Student: The target is ribosome-binding factor A from Fulvimarina manganoxydans: MRDDMDRIETLIRSRIEEDFTNVPIVRVDVKPDTDEDGEDILWVRVIFDGQPADLDRRAVLKSIGRLRDVLEDIDVYDFPVISFASLADVHAASSA

The starting minibinder is: MTFEELFKEIKEKNKDSKKFKKSLKRYMRPPEDAGIYEAKQFIVQAVLQGGEPEEIALKLWNLI

Computed backbone of the complex, before any changes:
Amino acid sequence: MRDDMDRIETLIRSRIEEDFTNVPIVRVDVKPDTDEDGEDILWVRVIFDGQPADLDRRAVLKSIGRLRDVLEDIDVYDFPVISFASLADVHAASSA
Amino acid sequence: MTFEELFKEIKEKNKDSKKFKKSLKRYMRPPEDAGIYEAKQFIVQAVLQGGEPEEIALKLWNLI
């Protein structure tokens, strides 16, 4: 278990908020996992308050590299795999 | 042209690329609760990280 998950989540959320200033970021969920080759990964789910069209497409495509950069500064080499889900979609699934 | 049609073309272009195959393996294992919108996002990122130009990844994103 990674004892620094709170630090990792805080760092990831902070970087995401810097890159996506046009939409409120509600929550960032980070889950450690291992890929088929045994390499460490982090599933990063970004929950935002808005519509898919509100996301800056170029910022989304650059987000992996940017997250890797900030994580490497704290000696975290897990590969971040990132997805974005709207708050409305998350609530709809939960309330059903 | 659909997302699925373009993705199929990109896969054929990259059928001999070890980098592309490794990228797909990593991104095509989403958590159980990922929706279709998230699944397509993973595919777009897999394509980009697999070596395709940003313009191709953006084209694929626009078809989600």

Tutor: All structures and binding changes here are computed predictions, not measurements.

Student: Is mutating the binder's Gln45 to Ser a predicted gain, loss or neutral change?

Tutor: Neutral. In helix 3, Gln45 rests against the target's Ile64 and hydrogen-bonds to its Ile82 backbone. Serine only grazes Ile82, so those contacts seem dispensable. The starting design remains the reference, our best so far.

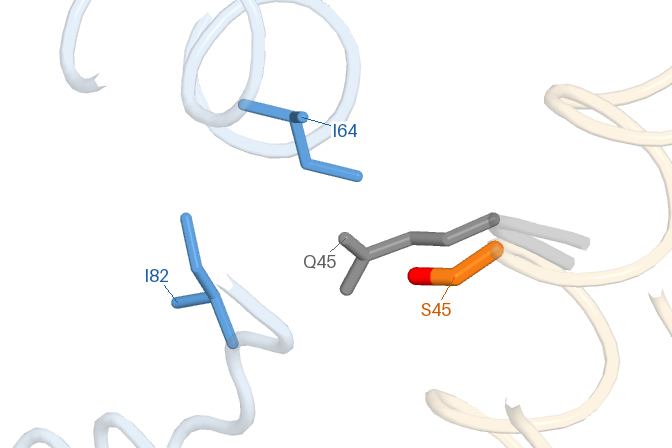
Gln45 to Ser near the target's Ile64 and Ile82, with the old side chain gray, the new orange and target residues blue. Each close-up shows one of several predicted models, with close polar atoms joined by dashes; the text counts only contacts that most of the models share.

Student: Which is predicted to bind more tightly, the Leu58 to Val mutant or the reference?

Tutor: Neither, so leucine stays. From helix 4, it reaches the target's Arg57, Arg58 and Leu61. Valine keeps only Leu61, and that hydrophobic contact may suffice.

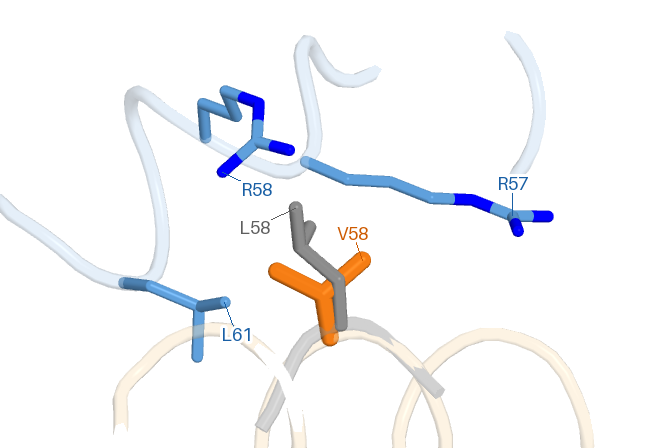
Leu58 to Val beside the target's Arg57, Arg58 and Leu61.

Student: What about Ala34 to Gly: tighter, looser or the same?

Tutor: About the same in the prediction, so alanine stays. Either residue in this binder loop merely brushes the target's Arg45.

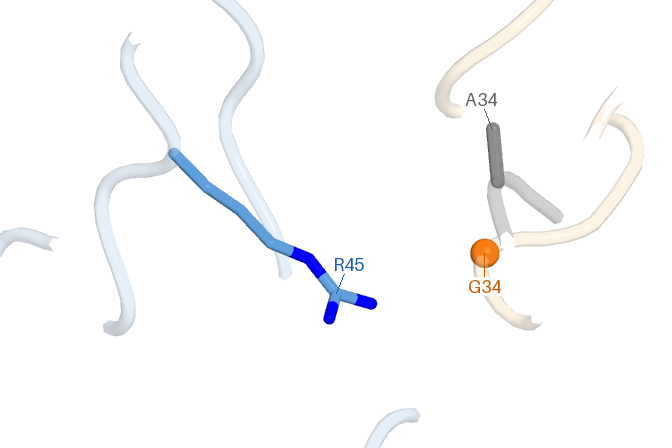
Ala34 to Gly near the target's Arg45.

Student: Gain, loss or no change from Tyr37 to Met with Trp61 to Tyr?

Tutor: A predicted gain, and the new reference. Met37 in helix 3 touches the target's Pro52 more lightly than tyrosine does. Tyr61 in helix 4 keeps tryptophan's contacts with the target's Arg57 and Val60 and adds Leu61. The smaller ring may fit better, but neither mutation can be credited alone.

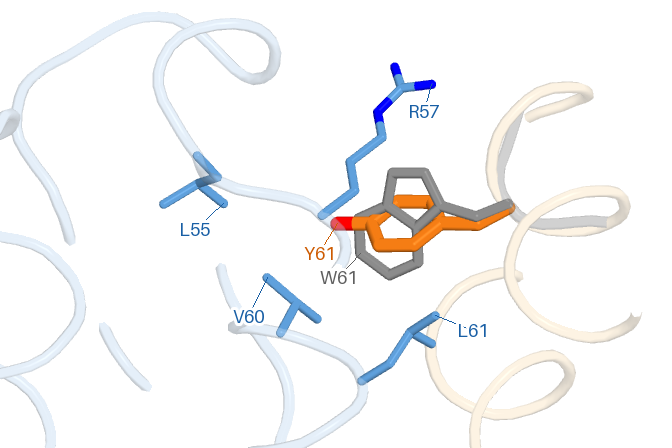
Trp61 to Tyr among the target's Arg57, Val60 and Leu61.

Student: Suppose we add Tyr27 to Phe and Phe42 to Arg. Is the binder poorer?

Tutor: No, it is predicted to be better, and both carry forward. In helix 2, Phe27 keeps tyrosine's hydrophobic partners, the target's Ile64, Phe79 and Val81. In helix 3, Arg42 gives up phenylalanine's contacts with the target's Trp43 and Val81, but stays against Ser83 and hydrogen-bonds to it. Either mutation could be responsible.

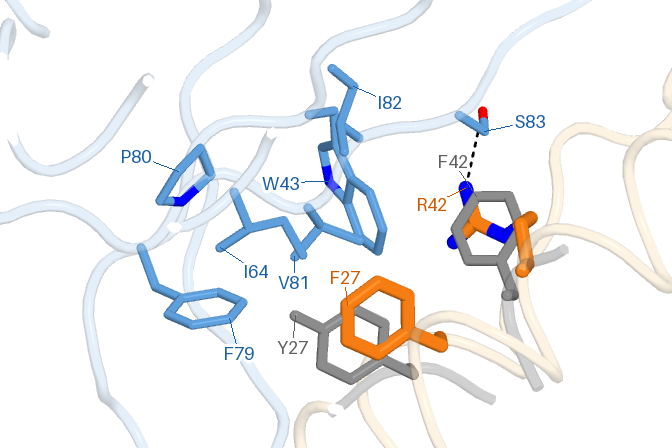
Tyr27 to Phe and Phe42 to Arg, with the target's Trp43, Ile64, Phe79, Val81 and Ser83.

Student: How would the binder fare with Met37 to Gln and Leu58 to Thr?

Tutor: Worse, by prediction, so both are dropped. Gln37 still meets the target's Pro52, but Thr58 scarcely reaches its Leu61, which the binder's Tyr61 also loses. Since similarly sized valine is tolerated at 58, polarity may be the problem, though Gln37 could contribute.

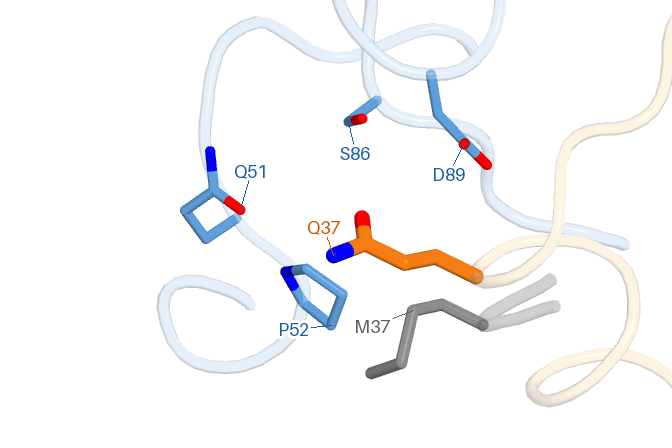
Met37 to Gln near the target's Gln51 and Pro52.

Student: How would you label Gln49 to Pro with Glu54 to Pro?

Tutor: A predicted loss, so neither stays. Pro49 keeps glutamine's contacts with the target's Ile64 and Phe79, while Pro54 forfeits a salt bridge to its Lys62. Proline also lacks a backbone NH, so it may disturb binder helices 3 and 4.

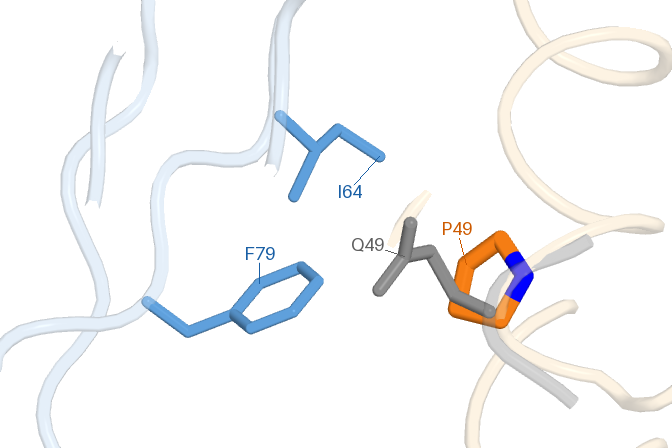
Gln49 to Pro beside the target's Ile64 and Phe79.

Student: Which is the tighter binder, Arg42 to Lys or the reference?

Tutor: They are predicted to be equivalent, so arginine stays. Lysine still lies against the target's Ser83 without the hydrogen bond, suggesting that bond is not essential.

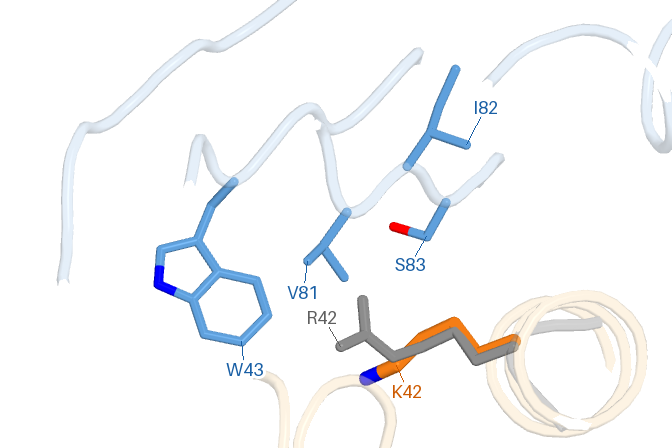
Arg42 to Lys near the target's Ser83.

Student: What is the verdict on Gln45 to Trp?

Tutor: Far looser predicted binding, so it is rejected. In the reference, Gln45 now hydrogen-bonds to the target's Val60 backbone and Ser63, and touches Ile64. Tryptophan contacts Val60, Leu61 and Ile64 and bonds to the Ile82 backbone, but the binder's Gln41, Arg42 and Gln49 each lose a contact. Its bulk probably crowds the interface.

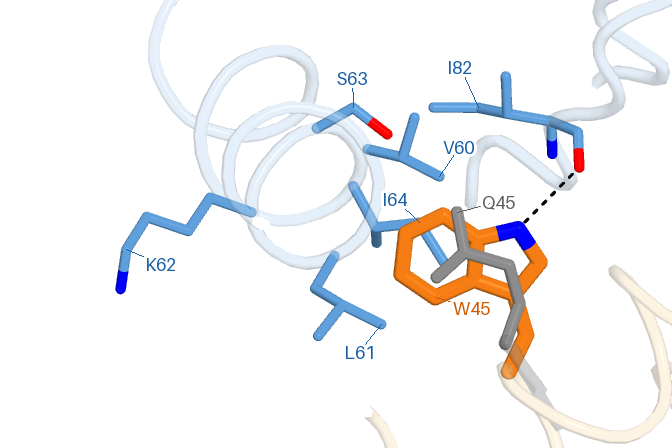
Gln45 to Trp among the target's Val60, Leu61, Ser63, Ile64 and Ile82.

Student: Does Leu48 to Gln bring a gain, a loss or no change?

Tutor: A large predicted loss, so leucine stays. From helix 3, it sits against the target's Leu61. With glutamine, no reliable bound arrangement emerges. A polar amide presumably suits this greasy spot poorly.

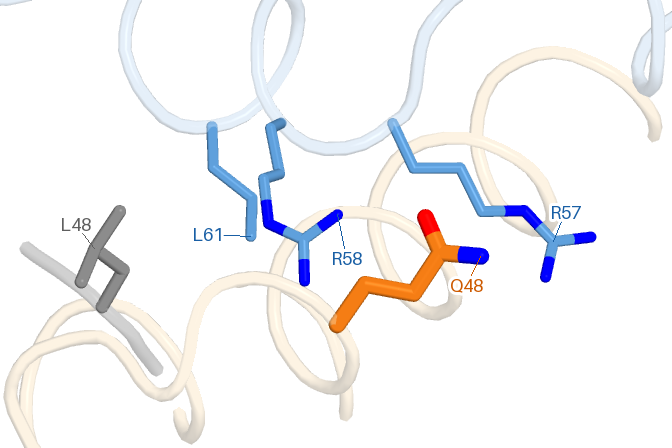
Leu48 to Gln, overlaid on the reference pose, near the target's Arg57, Arg58 and Leu61.

Student: Would Leu58 to Tyr with Tyr61 to Lys make a poorer binder?

Tutor: Yes, a far poorer one in the prediction, and both are discarded. Both original residues touch the target's Leu61, and the mutant cannot be placed with confidence. Tyr58 may be too large, or Lys61 unwelcome beside the target's positive Arg57.

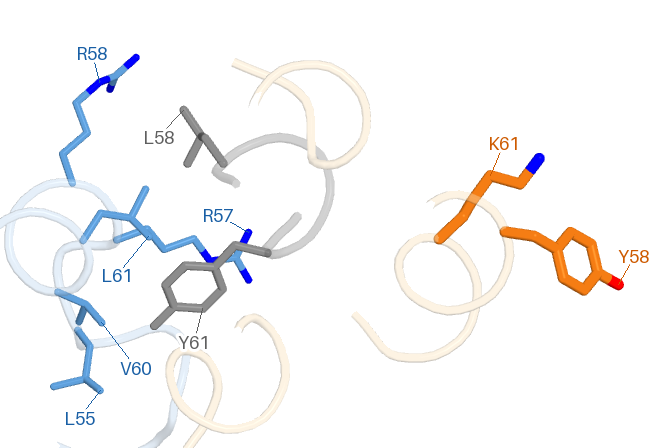
Leu58 to Tyr and Tyr61 to Lys, overlaid on the reference pose, near the target's Arg57, Val60 and Leu61.

Student: How would Tyr61 to Glu compare with the reference?

Tutor: It is expected to be far worse, again with an uncertain pose, so tyrosine stays. Glutamate could in principle pair with the target's Arg57, but this site seems to need a ring covering Val60 and the nonpolar part of that arginine.

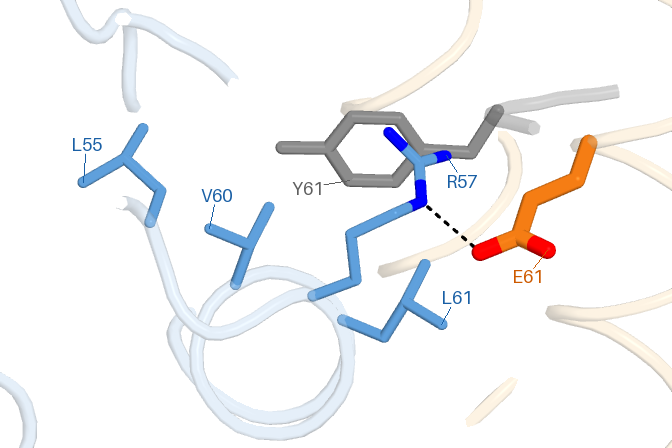
Tyr61 to Glu near the target's Arg57, Val60 and Leu61.

Student: Is Gln45 to Leu a gain, a loss or neutral?

Tutor: A predicted gain, and it becomes the reference. Leucine trades glutamine's hydrogen bonds for contact with the target's Val60, Leu61, Ile64 and Ile82. It plausibly fills a hydrophobic patch that serine leaves open and tryptophan overfills.

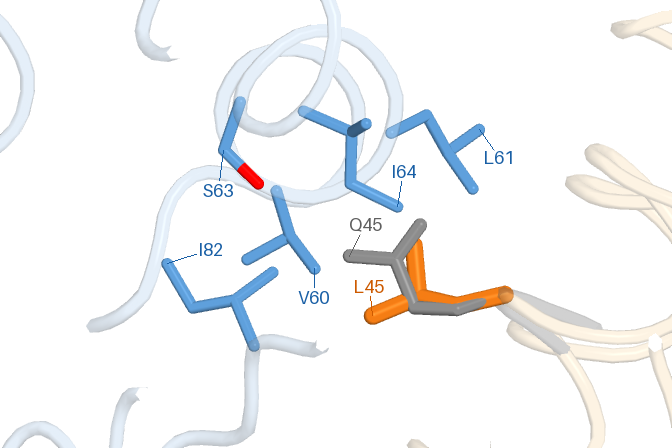
Gln45 to Leu among the target's Val60, Leu61, Ile64 and Ile82.

Student: Which binds more tightly, Gln41 to Met or the reference?

Tutor: The reference, by prediction, so it stands. In helix 3, Gln41 touches the target's Val60 and Phe84 and hydrogen-bonds to the Phe84 backbone. Methionine keeps both partners and adds Pro52, but cannot make that bond. The binder's Leu45 and Tyr61 also lose the target's Leu61.

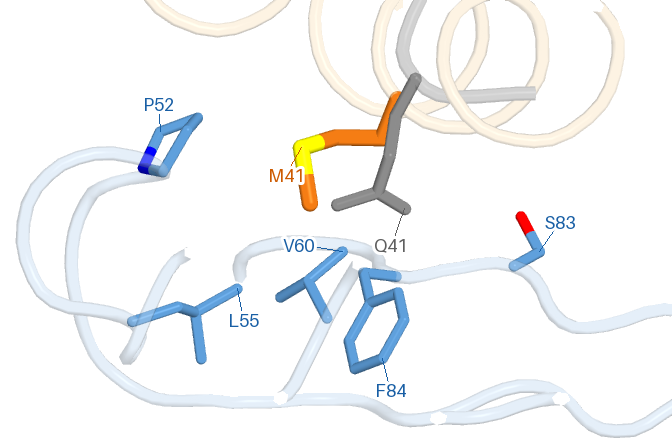
Gln41 to Met near the target's Pro52, Val60 and Phe84.

Student: Tighter, looser or the same with Gln49 to Ala?

Tutor: Tighter in the prediction, making this the reference. Glutamine leans on the target's Ile64 and Phe79, which alanine hardly reaches, while the binder's Arg26 gains contact with the target's Asp35 and Ile41. The contacts offer no clear explanation, though alanine may stabilize helix 3.

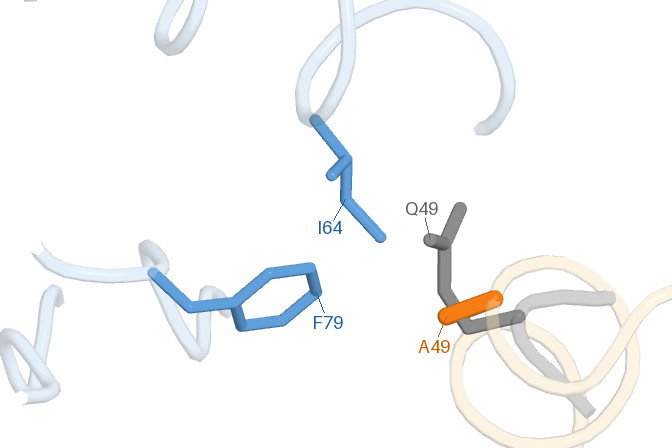
Gln49 to Ala beside the target's Ile64 and Phe79.

Student: Gain, loss or no change from Gln41 to Leu with Ala57 to Ser?

Tutor: A predicted loss, so neither is kept. Leu41 loses the bond to the target's Phe84 backbone and only skims Leu55, Val60 and Phe84. In helix 4, Ser57 brushes the target's Leu61 much as alanine does. Position 41 is the likelier cause, but it is not isolated here.

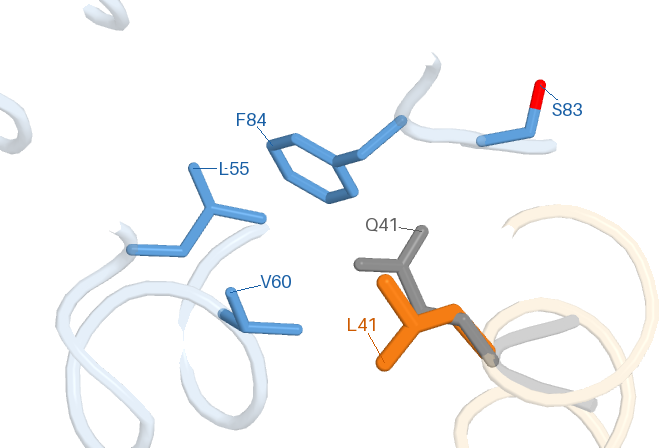
Gln41 to Leu near the target's Leu55, Val60 and Phe84.

Student: Suppose Gln41 goes to Ala. Does binding suffer?

Tutor: Yes, it is predicted to weaken, so glutamine stays. Alanine makes no lasting contact with the target. Methionine, leucine and alanine all lack the amide, which suggests that the bond to the target's Phe84 backbone matters.

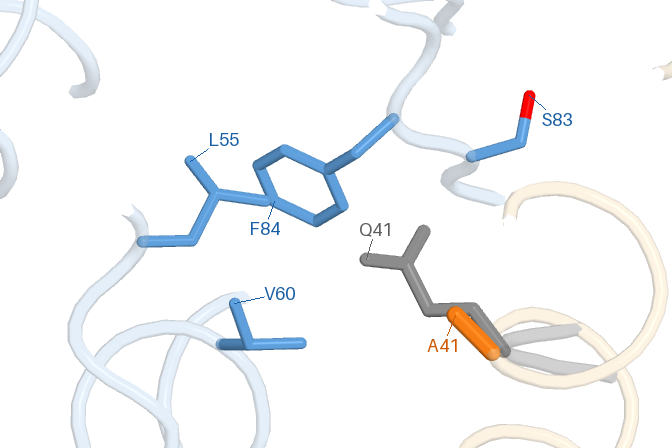
Gln41 to Ala near the target's Val60 and Phe84.

Student: How would the binder fare with Arg26 to Asn and Asp33 to Leu?

Tutor: Worse, by prediction, so the reference holds. In helix 2, Arg26 forms salt bridges with the target's Asp35 and Glu39 and lies against Ile41 and Phe79. The binder's loop residue Asp33 pairs with the target's Arg45. The uncharged replacements make only faint contacts, and either could account for the loss.

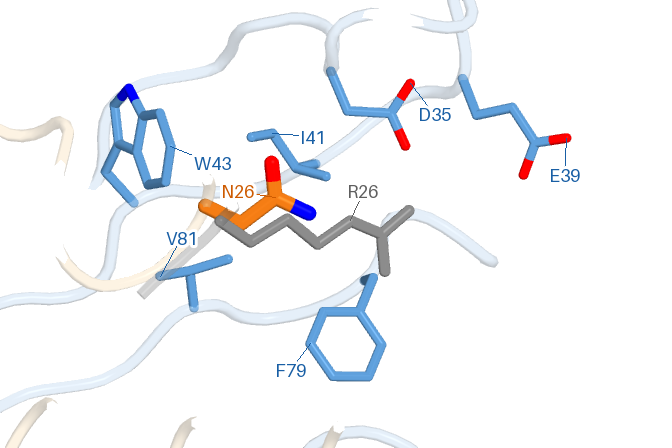
Arg26 to Asn near the target's Asp35, Glu39, Ile41 and Phe79.

Student: Which design comes out best overall?

Tutor: The one carrying Tyr27 to Phe, Tyr37 to Met, Phe42 to Arg, Gln45 to Leu, Gln49 to Ala and Trp61 to Tyr. It has a confidently modelled interface and is predicted to bind far better than the start: MTFEELFKEIKEKNKDSKKFKKSLKRFMRPPEDAGIMEAKQRIVLAVLAGGEPEEIALKLYNLI

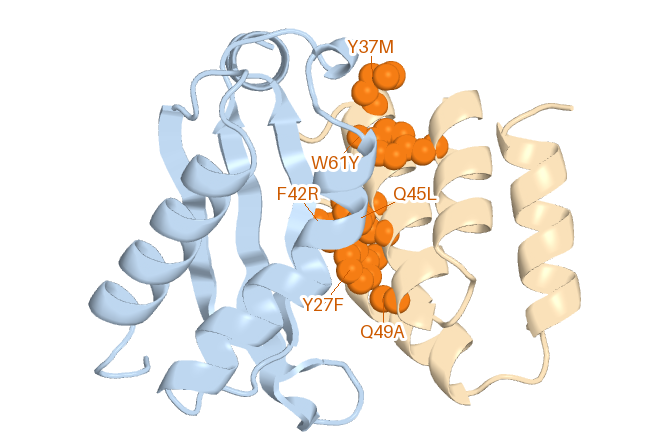
The final complex, with the target pale blue, the binder pale orange and the mutated side chains as orange spheres.

Student: What does this target want from a binder?

Tutor: The predictions favor hydrophobic cover for the target's Val60, Leu61 and Ile64: leucine at binder positions 45 and 48, leucine or valine at 58, and an aromatic ring at 61. Phe27 extends that cover to the target's Phe79 and Val81, and small alanine suits binder position 49.

On the polar side, they favor the binder's Gln41 for the target's Phe84 backbone, and arginine or lysine at 42. They also favor keeping the binder's salt-bridging Arg26 and Asp33, though these are only tested together.

They argue against tryptophan at 45, glutamine at 48, charge at 61 and nonpolar replacements at 41. Less certainly, since the evidence comes from paired mutations, they disfavor prolines in the helices and a polar or bulky residue at 58.